# Comparing antibody variants against YhbY

The starting design was an antibody Fv, a pair of heavy and light variable domains, modelled against the ribosome assembly RNA-binding protein YhbY from Gammaproteobacteria.

Target: MTQIKLTTEHIKFLKARAHHLDPVLILGDKGVTENFIKEAKNAIAHHELIKIKLAGRDRDERESITDEIVTALNASLIQKIGATIILFKRNHEDPKIIFNFK

Starting design: VH: QVQLQQSGPRLVRPSQTLSLTCAISGDSVSSSLIFWSWIRQSPSRGLEWLGRTYYLGQWDNDYAVSVKSRITVNPDTSRNQFTLQLNSVTPEDTALYYCARKDSPIQKGPSVLDYWGQGTLVTVSS VL: QSALTQPASVSGSPGQSITISCTGTSSDVGDDFLFSWYQQHPDKAPKVLLYEVSKRASGVSSRFSGSKSGNTASLTISGLQAEDQADYHCSSVNSDNEMVFGGGTKLTVL

Predicted structure:
Amino acid sequence: MTQIKLTTEHIKFLKARAHHLDPVLILGDKGVTENFIKEAKNAIAHHELIKIKLAGRDRDERESITDEIVTALNASLIQKIGATIILFKRNHEDPKIIFNFK
Amino acid sequence: QVQLQQSGPRLVRPSQTLSLTCAISGDSVSSSLIFWSWIRQSPSRGLEWLGRTYYLGQWDNDYAVSVKSRITVNPDTSRNQFTLQLNSVTPEDTALYYCARKDSPIQKGPSVLDYWGQGTLVTVSS
Amino acid sequence: QSALTQPASVSGSPGQSITISCTGTSSDVGDDFLFSWYQQHPDKAPKVLLYEVSKRASGVSSRFSGSKSGNTASLTISGLQAEDQADYHCSSVNSDNEMVFGGGTKLTVL
């Protein structure tokens, strides 16, 4: 399934909500492994909006790793906050997040 | 079944360090997606979350802004416990201290403080 | 004071229904799945009563119900019983990912 196109309003909503979330993963010393991607795919399918910490890396390394993760998950990057990234992917079979703008 | 047993001194003098221990049975301090938390309760402030330690492939901590400069929460995997240290205490730190488990499962179950220790009343007084 | 505002006390007679409110700002109130209620009897640790606004924890009577609209949540206890006399705390996770609680409501059963 194709990913939902996110408007500016969608992104603002997701950013605000993400601040309330617990992290689901911390990228370990081994980097982006097959097991890390498998766990990230499970987490984003279940939650749609996830927070991942990229501890122990410099800014250039974090940017490269972020691009790798976003591509591997086919997800949207919502925000980068220091060593933390926020990713979103709609689960079309079991949607979780409701965009209710009033 | 999960049980949390607290221990530590009940009287601490001002400017000293408050130290408490929470021993875990029925679970592991290194369990994934489990956040081991400290909460305190006083008549003036009610329930107040202080901080947590957790393992998600690496150890990390989060601390409440109000105590961030004075607090440390450490796991002890060999003894299956976690500790609270609060430095430079004042009488305002007098409270009933609880440890608690927050389960944040990916697939099912509630994301709440589901198991609590028995509480330790700590008095900070000269 | 407390990030979430509750009445300090409420009272009711056996068999009646009572409602406890909990209100915060948008920065202190998270999404519905983060919102919970805890019951605390005297000299006991709190225990989870409701989670995700309205879902009952295991073993909790259907007399307990919850709702939320905007930044205000309500806990309703129907068919009030003597053992319902306790303190009730609402809880959420704020925009800094810190767990926050209401000031607590003491329920007296008359």

All structures and effects here came from comparing computer predictions, and none was measured. Numbering runs sequentially along each chain, without an antibody scheme.

The antibody straddled the target stretch from His19 to Gly28. Heavy Arg52 and Lys102 formed salt bridges with target Asp22, heavy Leu56 lay along target Pro23 to Ile26, and heavy Asp60 and Asp62 paired with target Lys53. The light chain covered target Arg17, His19 and His20. Each round mutated the best design so far, called the parent sequence.

## Round 1: heavy Leu56Phe + heavy Pro105Leu + light Asp31Gly

For the binder carrying these mutations, predicted association was strongly disfavored relative to the parent sequence. Heavy Leu56 had packed along target Pro23 to Ile26, heavy Pro105 had grazed target His46 and His47, and light Asp31 had formed a salt bridge with target Arg17. The variant could not be placed reliably. Crowding, a reshaped loop or the lost charge could each have contributed.

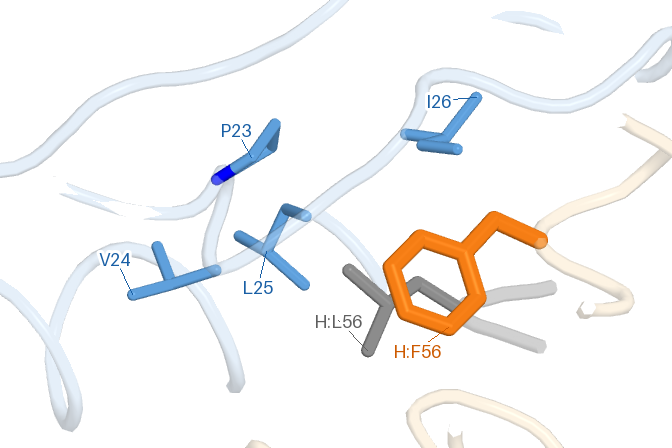
Heavy Leu56Phe, with the old side chain in gray, the new one in orange and target Pro23 to Ile26 in blue. Only one of the repeated predictions is pictured each time, with dashes for its possible hydrogen bonds; some don't hold up in repeat predictions, and the text doesn't count them.

## Round 2: heavy Gln107Leu + light Asn94Asp + light Asn97Glu

This variant was expected to bind more tightly than the parent sequence, and all three mutations were carried forward. Heavy Leu107 packed against target His46, which glutamine had only brushed. Light Glu97 traded asparagine's hydrogen bonds along target His19 to Asp22 for packing on His19 and a salt bridge with Lys51, while light Asp94 lost a backbone hydrogen bond to target His20. The new contacts may have outweighed the losses, but no mutation could be credited alone.

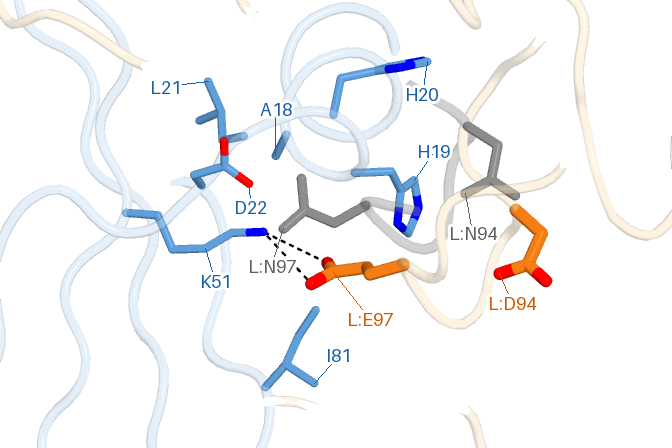
Light Asn97Glu and Asn94Asp with target His19 to Asp22, Lys51 and Ile81.

## Round 3: heavy Leu56Gly

Heavy Leu56Gly was a large predicted loss for binding. Leucine in this CDR-H2 position had covered target Pro23, Val24, Leu25 and Ile26, and without it no convincing complex emerged. Glycine offers no side chain to that hydrophobic stretch and may also have loosened the loop.

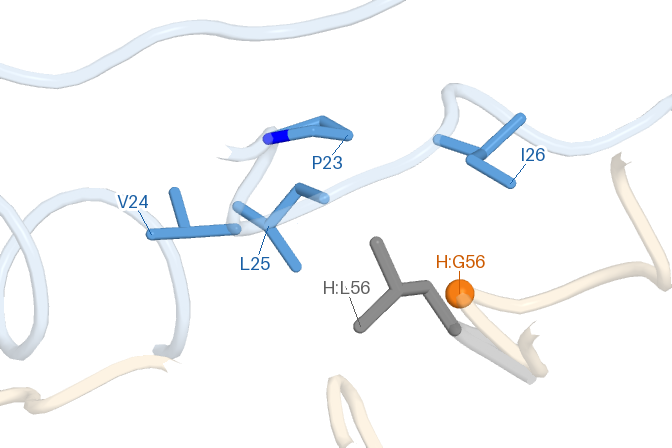
Heavy Leu56Gly, overlaid on the parent pose, with target Pro23 to Ile26.

## Round 4: heavy Ile106Tyr

Owing to heavy Ile106Tyr, the modelled complex strengthened, and the mutation joined the parent sequence. In CDR-H3, isoleucine had contacted target His46 and His47. Tyrosine instead nestled against target Leu21, Val24 and His47 and hydrogen-bonded to the backbone of Asp22 and Lys51. A ring tipped with a hydroxyl seemed to suit this mix of greasy side chains and available backbone, even though heavy Ser104 and Leu107 gave up contacts.

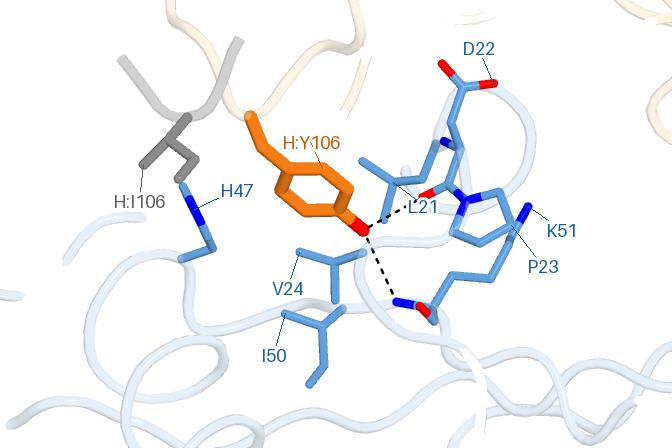
Heavy Ile106Tyr, with the old binder overlaid on the new pose, among target Leu21, Asp22, Val24, His47 and Lys51.

## Round 5: heavy Gln58Ala

With heavy Gln58Ala, computed association was on par with the parent sequence, which stayed unchanged. Glutamine had rested on target Ile26, whereas alanine hardly reached it, suggesting that this contact added little.

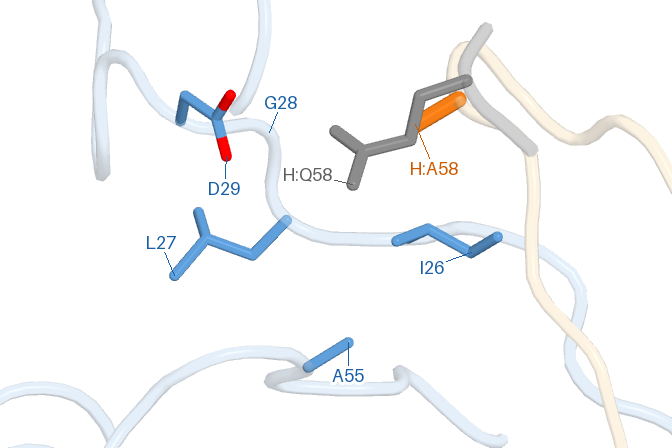
Heavy Gln58Ala near target Ile26 to Asp29 and Ala55.

## Round 6: light Phe33Met

The light Phe33Met variant was predicted to bind about as well as the parent sequence and was not kept. The CDR-L1 phenylalanine had leaned on target His19, while methionine merely skimmed His20. The aromatic ring appeared dispensable.

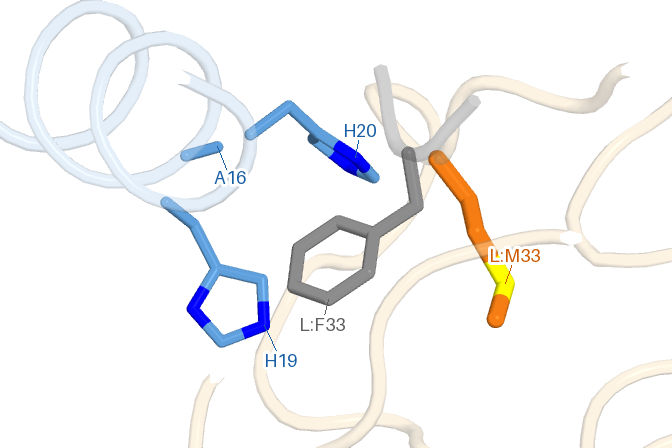
Light Phe33Met beside target Ala16, His19 and His20.

## Round 7: light Glu97Trp

Light Glu97Trp was a severe loss for predicted binding. The CDR-L3 glutamate had packed against target His19 and Ile81 and paired with Lys51. The variant had no dependable pose to inspect, but the bulky, rigid tryptophan may not have fitted that space.

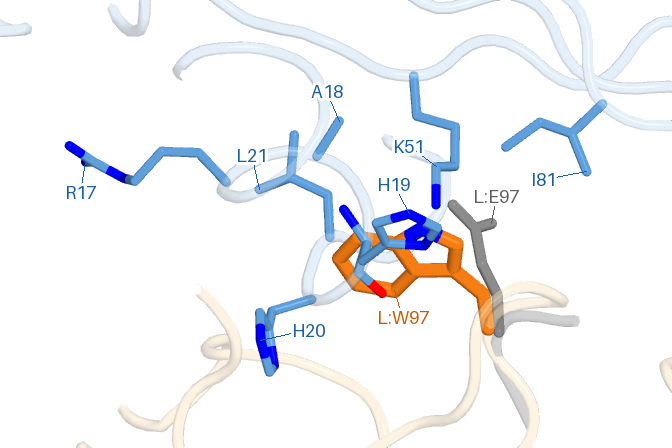
Light Glu97Trp, overlaid on the parent pose, with target His19, Lys51 and Ile81.

## Round 8: heavy Leu33Phe + light Leu34Ile + light Glu97Lys

Owing to these mutations, the modelled complex weakened sharply. Heavy Phe33 still met target Val24, as leucine had. Light Ile34 stayed against target His20 but lost the backbone hydrogen bond to it, and light Lys97 kept none of glutamate's contacts, including the bridge to target Lys51. The light chain losses were plausible causes, though neither was isolated.

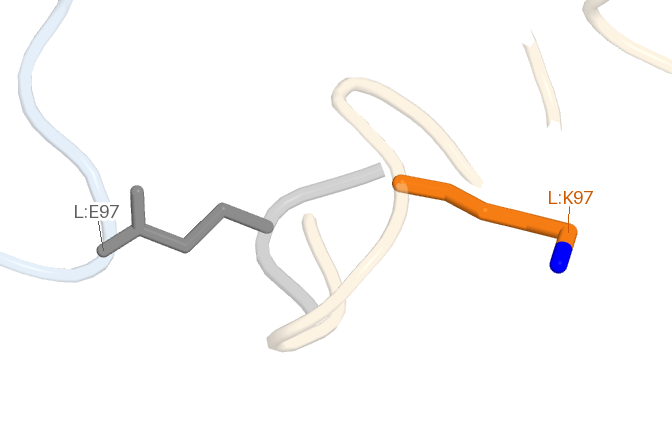
Light Glu97Lys, with the old binder overlaid on the new pose and no target residue near enough to draw.

## Round 9: heavy Arg52Phe

For the binder carrying heavy Arg52Phe, predicted association was heavily disfavored relative to the parent sequence. Arginine had formed a salt bridge with target Asp22, and the variant found no clear placement. A nonpolar ring cannot replace that charge pairing, which probably explained the drop.

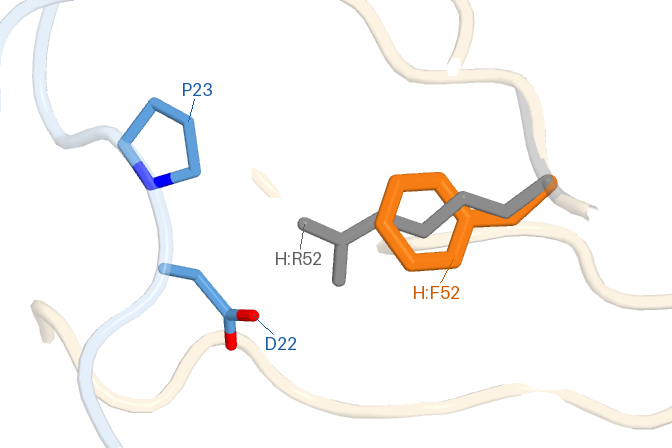
Heavy Arg52Phe, overlaid on the parent pose, with target Asp22 and Pro23.

## Round 10: light Phe33Pro

The light Phe33Pro variant was expected to bind more tightly and became the parent sequence. Proline gave up the packing on target His19 and only grazed Arg17 and His20, but its neighbors gained. Light Asp32 formed a salt bridge and a backbone hydrogen bond with target Arg17, and light Leu34 packed against the same residue. Because proline restricts the backbone, it may have held CDR-L1 in a better shape for those contacts.

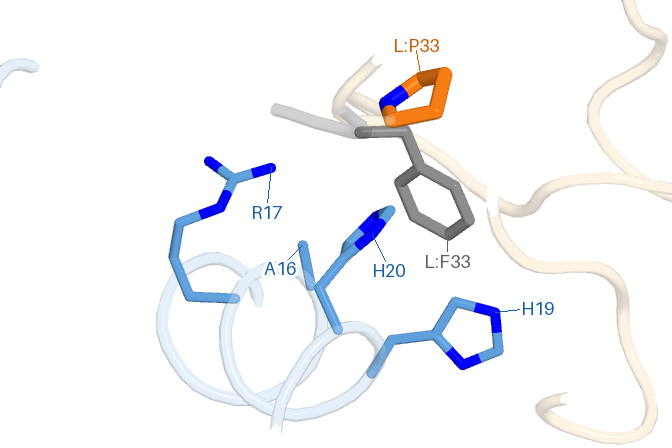
Light Phe33Pro beside target Ala16, Arg17, His19 and His20.

## Round 11: heavy Arg52Asn + heavy Asp60Tyr + light Leu34Glu

This combination was a major computed loss for binding. It removed the charges pairing heavy Arg52 with target Asp22 and heavy Asp60 with target Lys53, along with the light chain leucine that lay against target Arg17 and His20. No trustworthy pose resulted. Round 9 suggested that losing the arginine might have been enough.

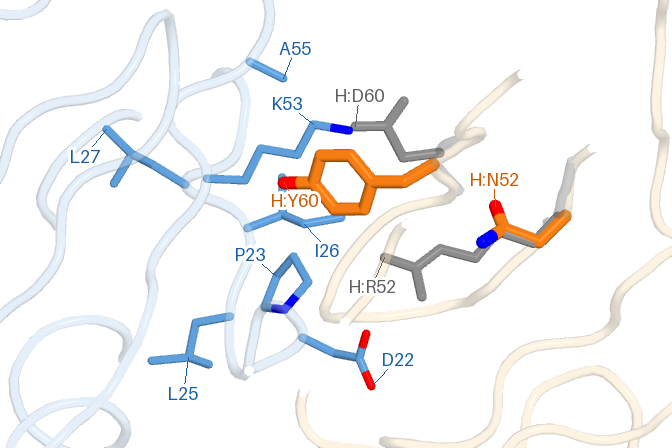
Heavy Asp60Tyr and Arg52Asn, overlaid on the parent pose, with target Asp22, Pro23 and Lys53.

## Round 12: light Glu97Arg

With light Glu97Arg, the predicted complex stayed about as strong as before, and glutamate was retained. Arginine lost the salt bridge to target Lys51 but hydrogen-bonded to His19 and packed against His19 and Ile81. Those contacts apparently compensated, so a negative charge did not seem essential here.

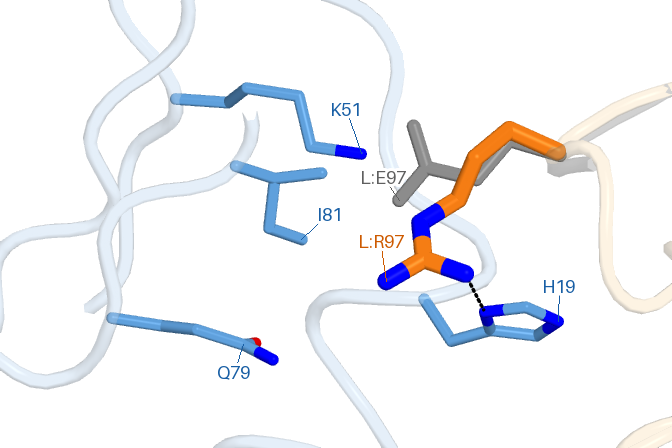
Light Glu97Arg with target His19, Lys51, Gln79 and Ile81.

## Round 13: heavy Leu33Phe + light Asp32Gln + light Asp94Leu

For this binder, modelled association was far less favorable than for the parent sequence. Heavy Leu33 had touched target Val24, light Asp32 had paired with target Arg17, and light Asp94 had made a backbone hydrogen bond with target His19. Without a reliable pose, the lost salt bridge remained just one possible cause.

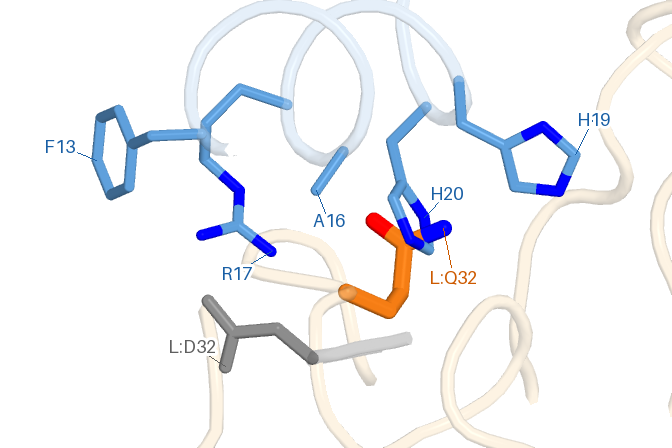
Light Asp32Gln, overlaid on the parent pose, with target Ala16, Arg17, His19 and His20.

## Round 14: heavy Lys102Asp + light Ala57Pro + light Asp94Asn

This variant was predicted to bind much less tightly than the parent sequence, and its placement was uncertain. Light Ala57 had made no lasting target contact, and light Asp94 had a backbone hydrogen bond with target His19. The likeliest culprit was heavy Lys102Asp, which turned a partner of target Asp22 into a like charge.

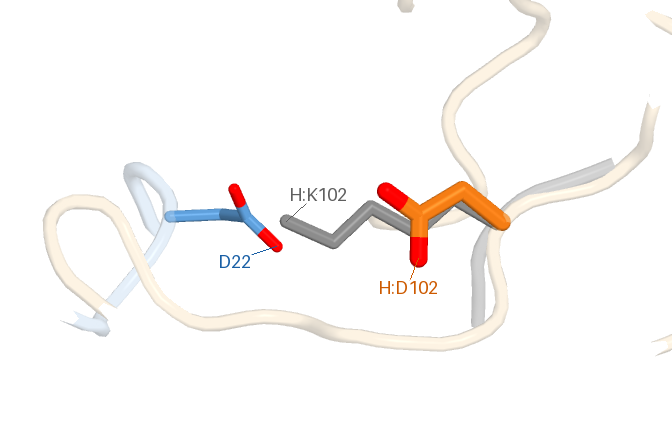
Heavy Lys102Asp, overlaid on the parent pose, with target Asp22.

## Round 15: heavy Leu56Tyr

Heavy Leu56Tyr was a large loss for computed binding. Tyrosine kept contact with target Leu25 and Ile26 and added a hydrogen bond to Glu39, but let go of Pro23 and Val24. Heavy Tyr106 also lost its bond to the backbone of target Lys51, hinting that the larger ring disturbed the wider fit.

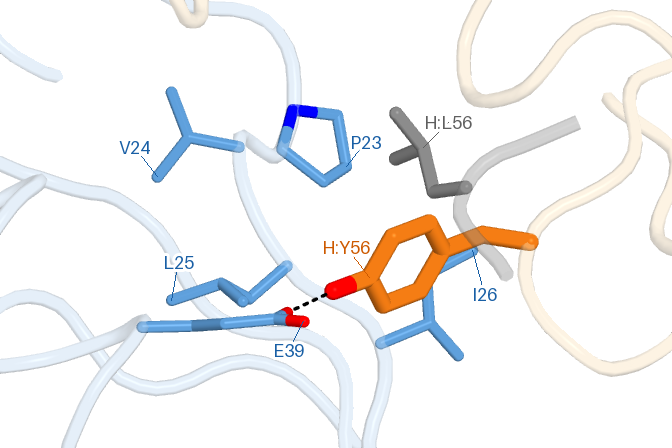
Heavy Leu56Tyr with target Pro23 to Ile26 and Glu39.

## Round 16: heavy Lys102Asp

Owing to heavy Lys102Asp alone, the predicted complex weakened drastically, leaving no credible pose. The salt bridge to target Asp22 had presumably given way to repulsion. This mutation was therefore sufficient to account for a loss like that in round 14.

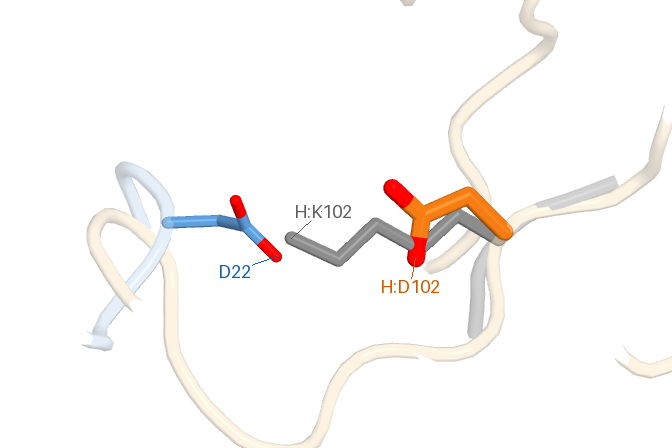
Heavy Lys102Asp beside target Asp22, with the variant laid onto the parent pose.

## Round 17: heavy Phe35Lys + heavy Tyr106Leu + light Asp32Gln

With these mutations, predicted association was strongly disfavored relative to the parent sequence. A charge replaced the heavy Phe35 ring that had covered target Asp22 and Pro23, heavy Leu106 lacked tyrosine's hydrogen-bonding hydroxyl, and light Gln32 could not form a salt bridge with target Arg17. The pose was unresolved, and the effects could not be separated.

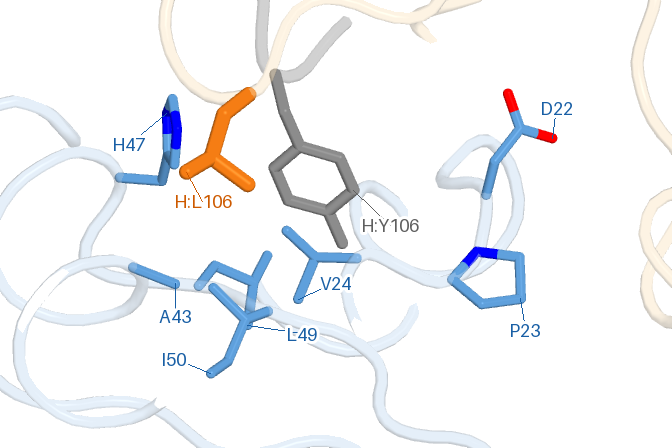
Heavy Tyr106Leu, overlaid on the parent pose, with target Asp22, Val24, His47 and Ile50.

## The top-ranked design and what YhbY wants

Best design: VH: QVQLQQSGPRLVRPSQTLSLTCAISGDSVSSSLIFWSWIRQSPSRGLEWLGRTYYLGQWDNDYAVSVKSRITVNPDTSRNQFTLQLNSVTPEDTALYYCARKDSPYLKGPSVLDYWGQGTLVTVSS VL: QSALTQPASVSGSPGQSITISCTGTSSDVGDDPLFSWYQQHPDKAPKVLLYEVSKRASGVSSRFSGSKSGNTASLTISGLQAEDQADYHCSSVDSDEEMVFGGGTKLTVL

This design carried heavy Ile106Tyr + Gln107Leu and light Phe33Pro + Asn94Asp + Asn97Glu. Its predicted binding was far better than the start's, with moderate confidence in the interface.

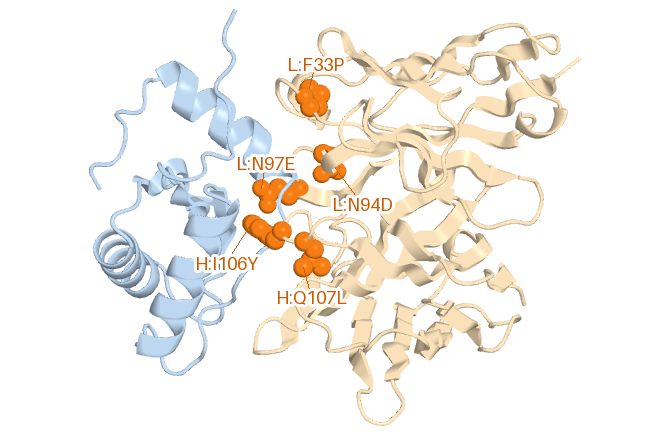
The whole final complex, with the target in pale blue, the binder in pale orange and side chains that differ from the start as orange spheres.

The predictions favored a heavy chain built around the target loop from Leu21 to Ile26. That meant positive charges at heavy 52 and 102 for target Asp22, a medium-sized aliphatic leucine at heavy 56, and a tyrosine at heavy 106 that both packed and reached the target backbone. Heavy Phe35, Asp60 and Asp62 also held contacts, but were never tested alone.

On the light chain, they favored proline at 33, with Asp32 and Leu34 engaging target Arg17, and either glutamate or arginine at 97. Heavy 58 tolerated trimming to alanine. The changes they argued against were removing the positive partners of target Asp22, putting glycine or an aromatic ring at heavy 56, and placing tryptophan at light 97.